The target was a Ras-associating domain-containing protein from Ecdysozoa, and the sequence used may cover only one of its domains.

Target sequence: MELKVYVDNLPRLISGINRRTTCQEVIYALAHATGKTGRFVLVEKWRTSERSLAPHDKPLELLLKWGEYAQDVQFVLRCLGEHRAPSRASDETNDVPGAGGSAF

The starting design was a 78-residue minibinder: QNYYSYFYPFGYSEDEEENEKRAAKLFKKVEGMSDEEFIALYKKIFEDFLKKRGLKIEDSDFEKSSKRTRKNLIKLFQ

Here is the predicted structure of the unmutated complex.
């Protein structure tokens, strides 16, 4: 299957997507294919609504949940910031969105 | 927040400490490489990643991608 993801407002097509393909794998492939480094999230957009996806979310399973609305769903690669500086005390928020945690 | 850092031509691990070790080893190699040497290494690593997962991406520019990745890797460890 193919997945279309917008990177810098340009559509990129990823082929070979299956039900087990994760958002993390999609981000890795896109970041390296376009020479991007940094902190990224995959964003799911429908009309004016958008949602940041978790690393273990599976794009095809999410599209199945959208049902009849899936054809209007867009995926966008969004940069959250640069890599953290090495060997530096950082403002560390290592919250991983858990299955039962807050989604914001 | 959901945060994903993708910087590691040698692959990704869910263990953040392991990724830092891989990045440090890569930096030592990259420090001594020409752009041409890095492009070849990067292409092999990225193609192996895609092949293992059955993924294909249209309009990949490995030369541009590898040069940008090399610069960012060096910047991270300076």
């Amino acid at each position: 299957m193919e997945l279309k993801v917008y990177v810098d407002n340009l559509p990129r097509l990823i082929s070979g997507i299956n039900r087990r393909t994760t958002c993390q794998e999609v981000i890795y492939a896109l970041a390296h294919a376009t020479g991007k480094t940094g902190r990224f999230v995959l964003v799911e957009k429908w009309r004016t609504s958008e949602r940041s996806l978790a690393p273990h979310d599976k794009p095809l399973e999410l599209l199945l949940k959208w049902g009849e609305y899936a054809q209007d769903v867009q995926f966008v690669l969004r940069c959250l910031g640069e890599h953290r500086a090495p060997s530096r005390a950082s403002d560390e928020t290592n919250d991983v969105p858990g299955a039962g945690g807050s989604a914001f | 927040q959901n945060y994903y850092s993708y910087f590691y031509p040698f692959g990704y691990s869910e263990d953040e400490e392991e990724n830092e070790k891989r990045a440090a080893k890569l930096f030592k190699k990259v420090e001594g490489m020409s752009d041409e040497e890095f492009i070849a290494l990067y292409k092999k690593i990225f193609e192996d990643f895609l092949k293992k997962r059955g993924l294909k991406i249209e309009d990949s520019d490995f030369e541009k991608s590898s040069k940008r990745t090399r610069k960012n890797l060096i910047k991270l460890f300076q």

The site centred on the target helix running from Q24 to T34, flanked by the L13–S15 strand and the G35–T37 loop. The binder laid its second helix against the target helix, ran the following loop along the strand, and approached the target loop with its first strand and third helix. All structures and outcomes here were computed, not measured, and come from evaluating modelled interfaces. Each mutant was built from and compared with the template, the best design up to that point.

The first mutant was L50P, in the binder's second helix, where the leucine had only grazed target A29. Predicted affinity fell, and the model could not place the mutant reliably. Proline lacks the amide hydrogen a helix needs, so it probably disturbed the segment carrying binder F46, F49 and R53.

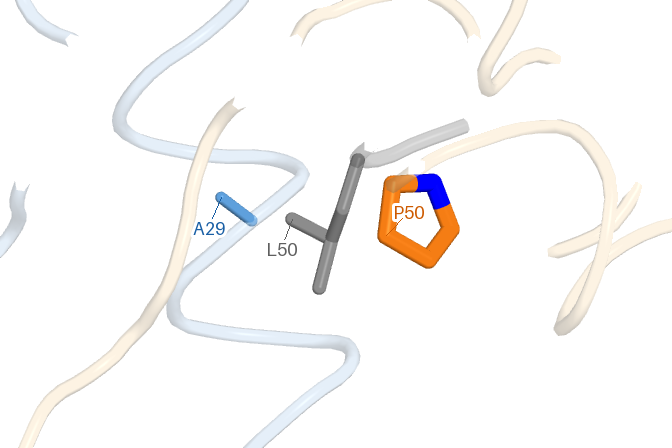
L50P beside target A29, with the old side chain in gray, the new one in orange and target residues in blue. Here and below, any dashes link polar atoms that lie close in one sampled model; only those that persist from model to model count as bonds in the text.

Y6I/F46L changed two aromatics. Y6, in the first strand, had brushed target Y28, G38 and H83, while F46, in the second helix, had rested against target A29, H32 and A33. The mutant underperformed in silico and had no dependable pose. Small alanines leave room for a broad ring that leucine may not fill, though the effect of Y6I could not be separated out.

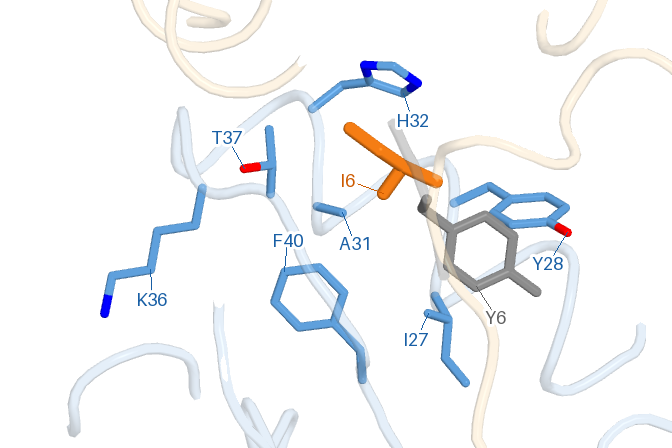
Y6I among target residues including Y28, A31, H32 and F40.

In Y3F/F49V/N72F, the N-terminal Y3 had lain lightly against target F40 and L80, F49 had covered target Y28 and A29, and N72, in the third helix, had skimmed target G35 and T37. By the model, this mutant was less likely to bind. Its placement was uncertain. Valine is smaller than phenylalanine and less suited to a helix, which made F49V a plausible but unproven cause.

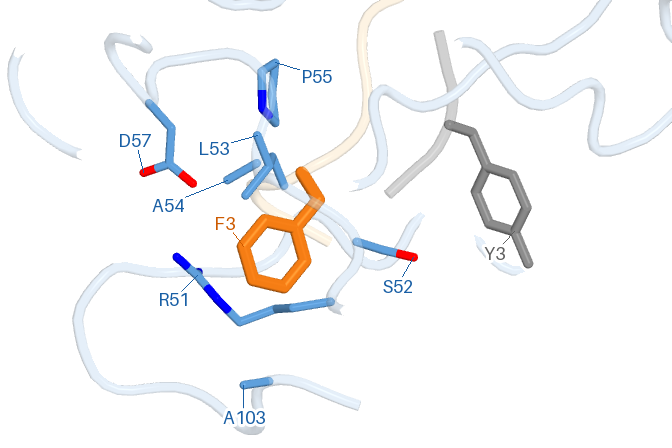
Y3F near target S52, L53, A54 and P55.

L55N altered the loop after the second helix, where the leucine had leaned on target I17. Predicted affinity was lower, and no convincing complex emerged. A polar amide is a poor partner for isoleucine, so the edit probably removed a hydrophobic anchor for this loop.

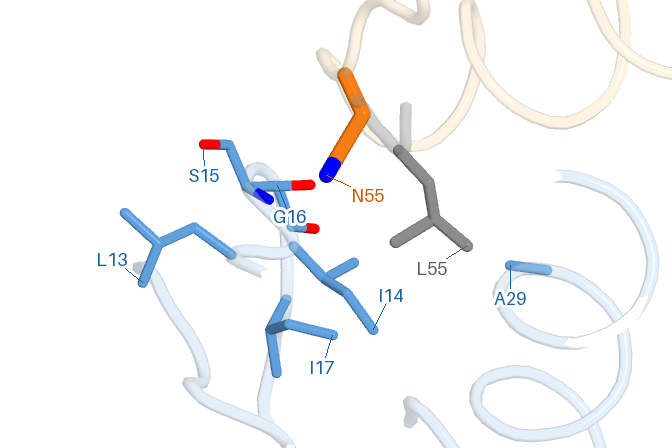
L55N near target I14, S15, G16 and I17.

E16D shortened an acidic side chain in the first helix that had made no consistent contact with the target. Predicted affinity rose. D16 formed a salt bridge with target R39, perhaps because the shorter, less flexible side chain held its charge in a better position. This mutant became the template.

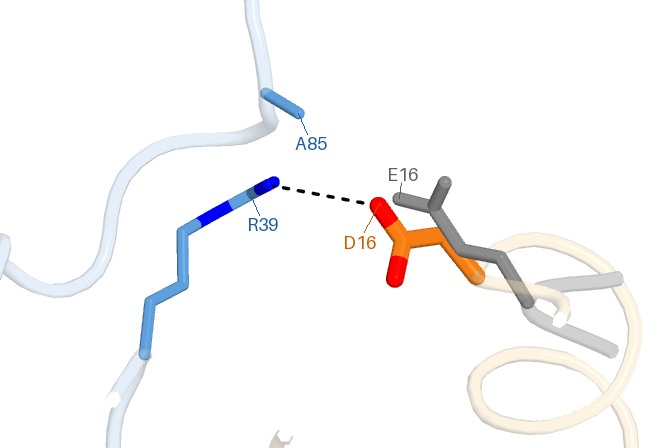
E16D with target R39 and A85.

F7L/K56Y came next. F7, in the first strand, had touched target Y28, A31, H32 and T37 and paired its backbone with target G38, while the backbone of loop residue K56 had bonded to target S15. Predicted affinity was essentially unchanged, and the template was kept. The pose shifted and L7 lost steady contact, but Y56 retained the backbone bond and also lay against S15. Binder Y8 picked up target Q24, E25 and Y28, so gains may have offset losses.

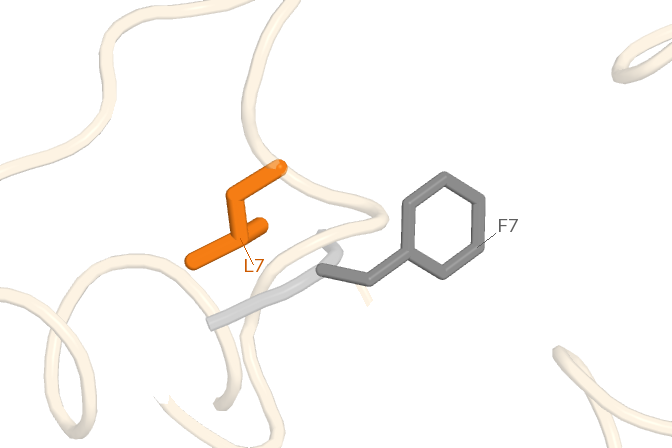
F7L, with no target residue near enough to be drawn.

E14H/K56L/E58L changed three loop residues. E14 had grazed target H56, K56 had its backbone bond to target S15, and E58 had sat close to the like charge of target E2. The mutant underperformed in silico, with no trustworthy pose. Any relief from removing that repulsion was evidently not enough, and the contacts did not reveal which edit was responsible.

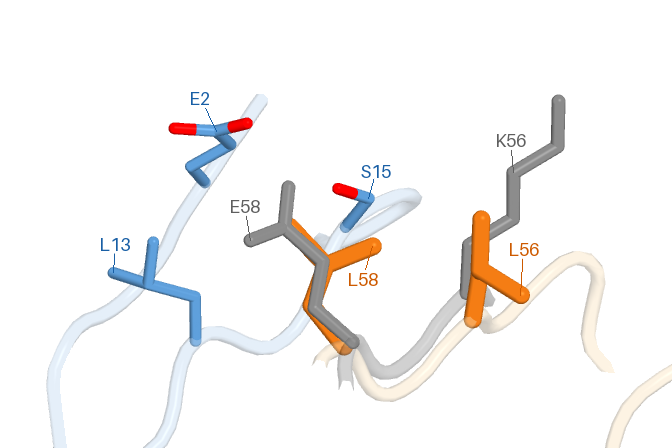
K56L and E58L with target E2, L13 and S15.

L50I/K56R paired two conservative edits, at the helix position skimming target A29 and the loop position bonded to target S15. Predicted affinity fell sharply, and the model found no reliable arrangement. Beta-branched isoleucine may have fitted the helix poorly, which would agree with the proline result, but a contribution from K56R could not be excluded.

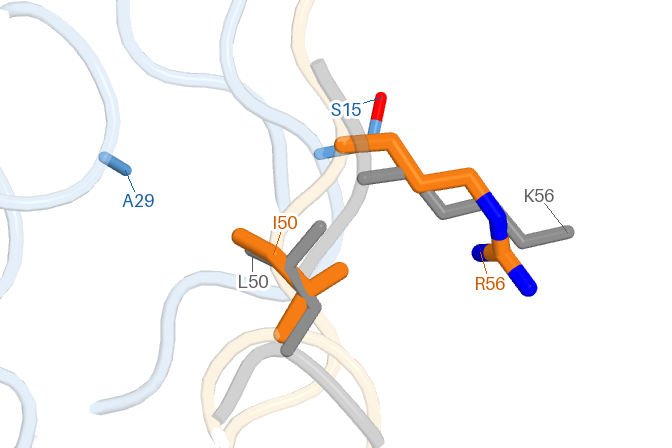
K56R and L50I with target S15 and A29.

R53K swapped the basic residue in the second helix that had lain along target E25 and formed a salt bridge with it. The mutant performed about as well as the template in silico and was not adopted. K53 kept both interactions, suggesting that either long, positively charged side chain could serve here.

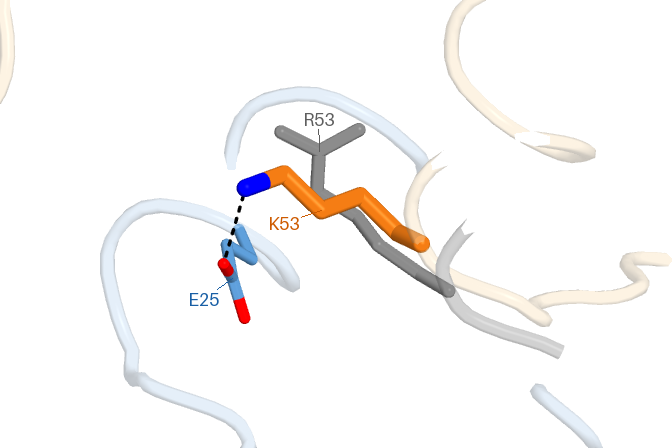
R53K beside target E25.

Y6F removed the hydroxyl from a strand residue that, in this template, had touched target G38 and R39 and hydrogen-bonded to R39. Predicted affinity held level, so the template stayed. In a shifted pose, F6 lay against target H32 and bonded to it through its own backbone, while binder S5 lost its pairing with target F40. The strand seemed able to settle in more than one way.

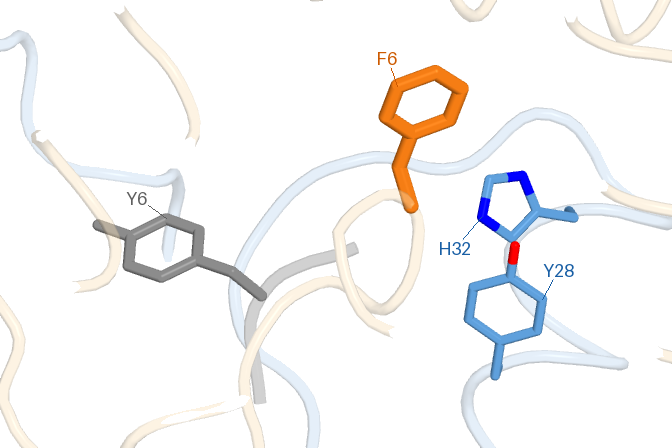
Y6F with target Y28 and H32.

In Y42R/E58S, Y42 of the second helix had rested on target H32 and hydrogen-bonded to both its side chain and its backbone, and E58 had been near target E2. Predicted affinity was lower. R42 still met H32 and its backbone but lost the side-chain bond, while S58 paired its backbone with target L13. Tyrosine's ring and hydroxyl may suit the histidine better than arginine does, although the edits were not tested separately.

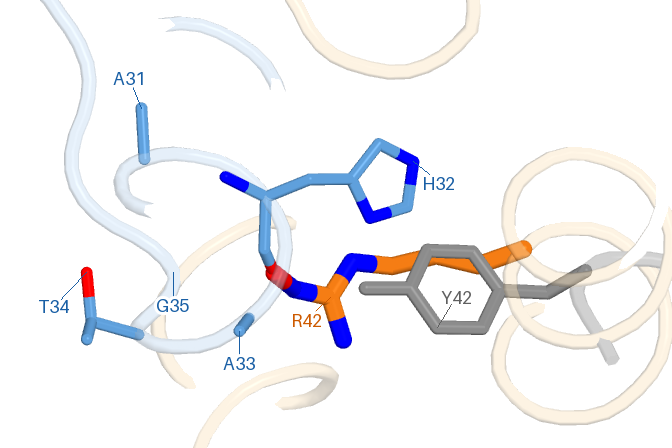
Y42R near target A31, H32, A33 and T34.

G11A added a methyl group in the second strand, where the glycine had only brushed target Y28. By the model, binding was about equally likely, and the edit was left out. A11 touched Y28 just as lightly, so the methyl apparently found little to bury itself against.

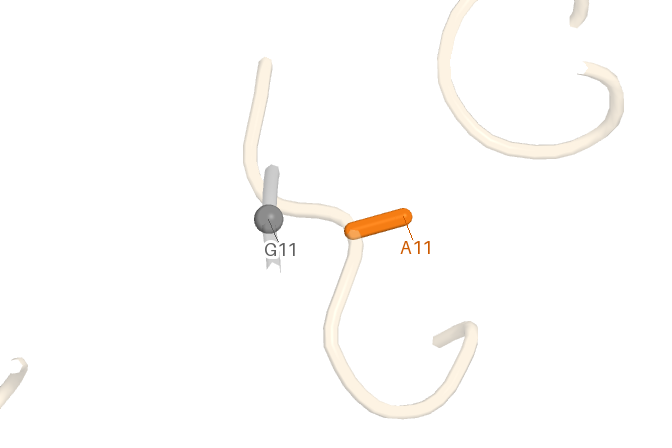
G11A, shown with no target residue within drawing range.

R68N shortened a third-helix residue that had hydrogen-bonded to the backbone of target T34 and lain against target G35. Predicted affinity barely moved, and the template was retained. N68 kept the G35 contact but lost the bond, which therefore seemed to contribute little.

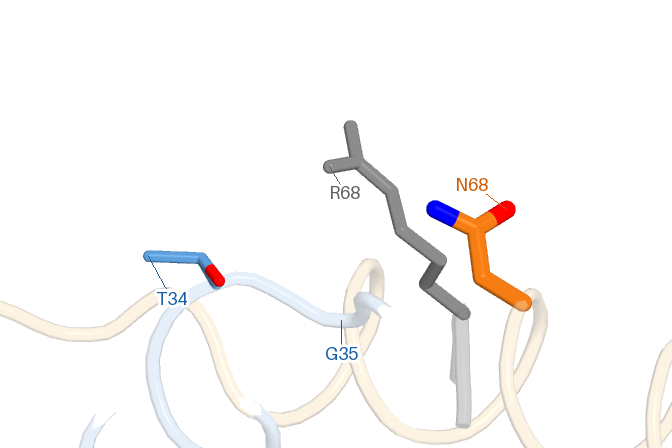
R68N with target T34 and G35.

Y8P/T69A/N72R spanned two regions. Y8, in the loop after the first strand, had grazed target Y28. In the third helix, T69 had skimmed target G35 and T37, and N72 had touched and hydrogen-bonded to T37. The mutant outperformed the template in silico and replaced it. The pose shifted, with P8 meeting T37 and A69 keeping its light contacts. R72 stayed against T37 and formed a salt bridge with target E82, while binder Y3 gained target R39 and L80. The new charge pair and a stiffer loop were both plausible reasons, but neither was isolated.

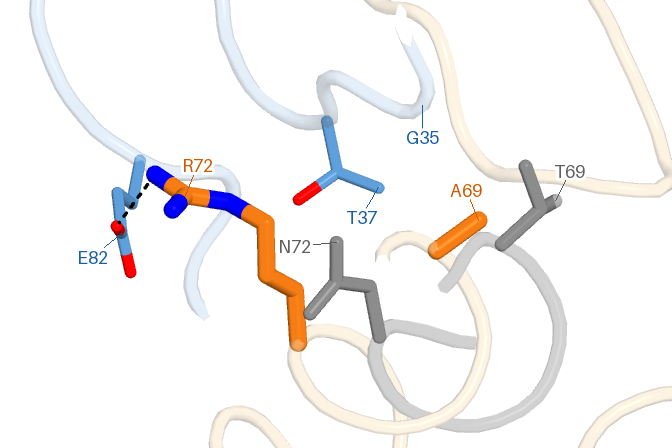
N72R and T69A with target G35, T37 and E82.

F7L/F46K was made on this template, where F7 had rested on target H83 and F46 still covered target A29, H32 and A33. Predicted affinity fell. L7 kept the H83 contact, whereas K46 retained only H32. Since F7L had been tolerated in an earlier pair and pose, the likelier cause was the replacement of a ring by a charged chain over the two alanines.

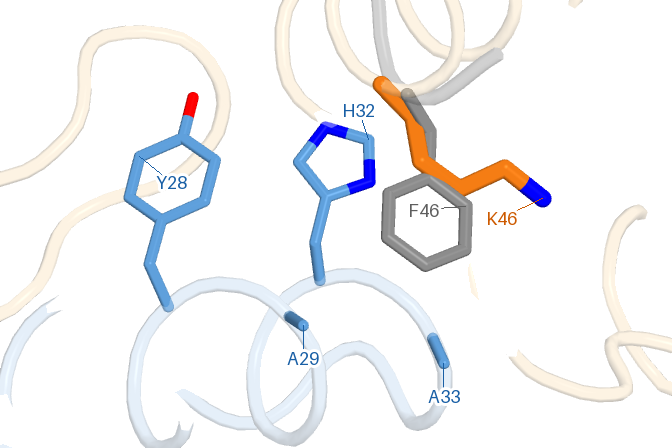
F46K with target Y28, A29, H32 and A33.

In Y42N/A69R, Y42 had lain against and hydrogen-bonded to target H32, and A69 had lightly touched target G35 and T37. The model judged the mutant less likely to bind. N42 still hydrogen-bonded to H32 but no longer covered it. R69 bonded to the backbone of target A31 and H32, the pose shifted, and binder R72 lost its bridge to target E82. Either the missing ring or the added bulk at position 69 could have been responsible.

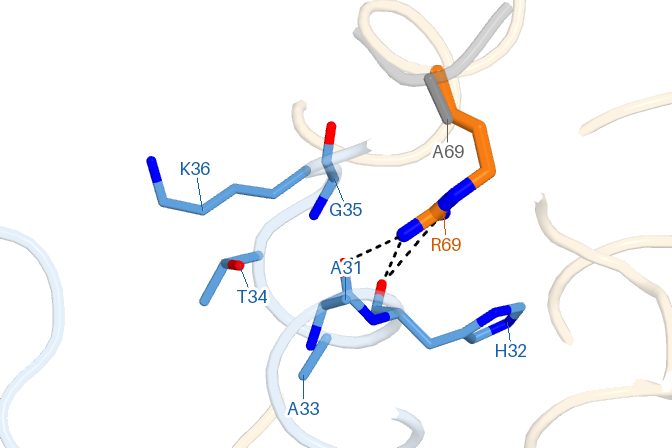
A69R near target A31, H32, G35 and K36.

N19I/E20L replaced two polar residues of the first helix, neither of which had touched the target consistently. Predicted affinity was much higher, and both edits were kept. L20 settled against target H83, and I19 brushed it. The pose shifted again, bringing binder Y4 to target P55 and H56 and binder Y6 to target Q24. A new nonpolar surface against the histidine ring probably helped, though the gain could not be divided between the edits and the rearrangement.

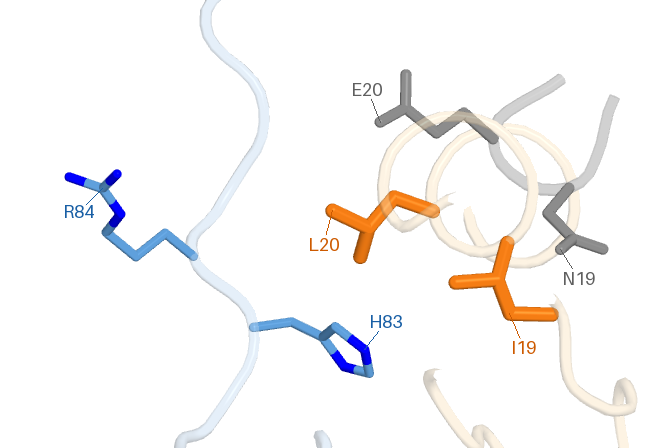
E20L and N19I with target H83 and R84.

That mutant was the best design overall. It carried Y8P/E16D/N19I/E20L/T69A/N72R, had a confidently modelled interface and far outperformed the starting design in silico.

Final sequence: QNYYSYFPPFGYSEDDEEILKRAAKLFKKVEGMSDEEFIALYKKIFEDFLKKRGLKIEDSDFEKSSKRARKRLIKLFQ

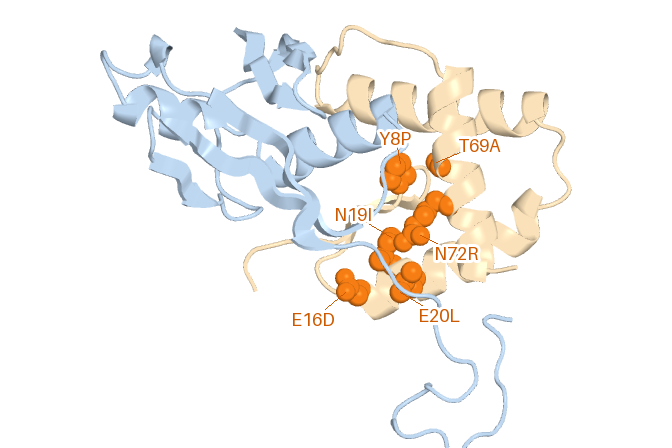
The final complex, with the target in pale blue, the binder in pale orange and side chains that differ from the start as orange spheres.

For this target, the predictions favored an aromatic face against its central helix, with binder Y42 on target H32, F46 over target A29 and A33, and F49 by target Y28. Beside that face, they favored a hydrophobic L55 against target I17 and a positive charge at binder position 53 for target E25. Binder positions 6, 11 and 68 tolerated the conservative or shorter or slightly larger residues tried there.

The predicted gains came around the edge of this core: aspartate at binder position 16 for target R39, nonpolar residues at 19 and 20 by target H83, and, as a set, proline at 8, alanine at 69 and arginine at 72 facing target T37 and E82. The predictions argued against proline at binder position 50 and asparagine at 55. Less directly, since those edits came in combinations, they also argued against isoleucine at 50 and against giving up the rings at 42, 46 and 49.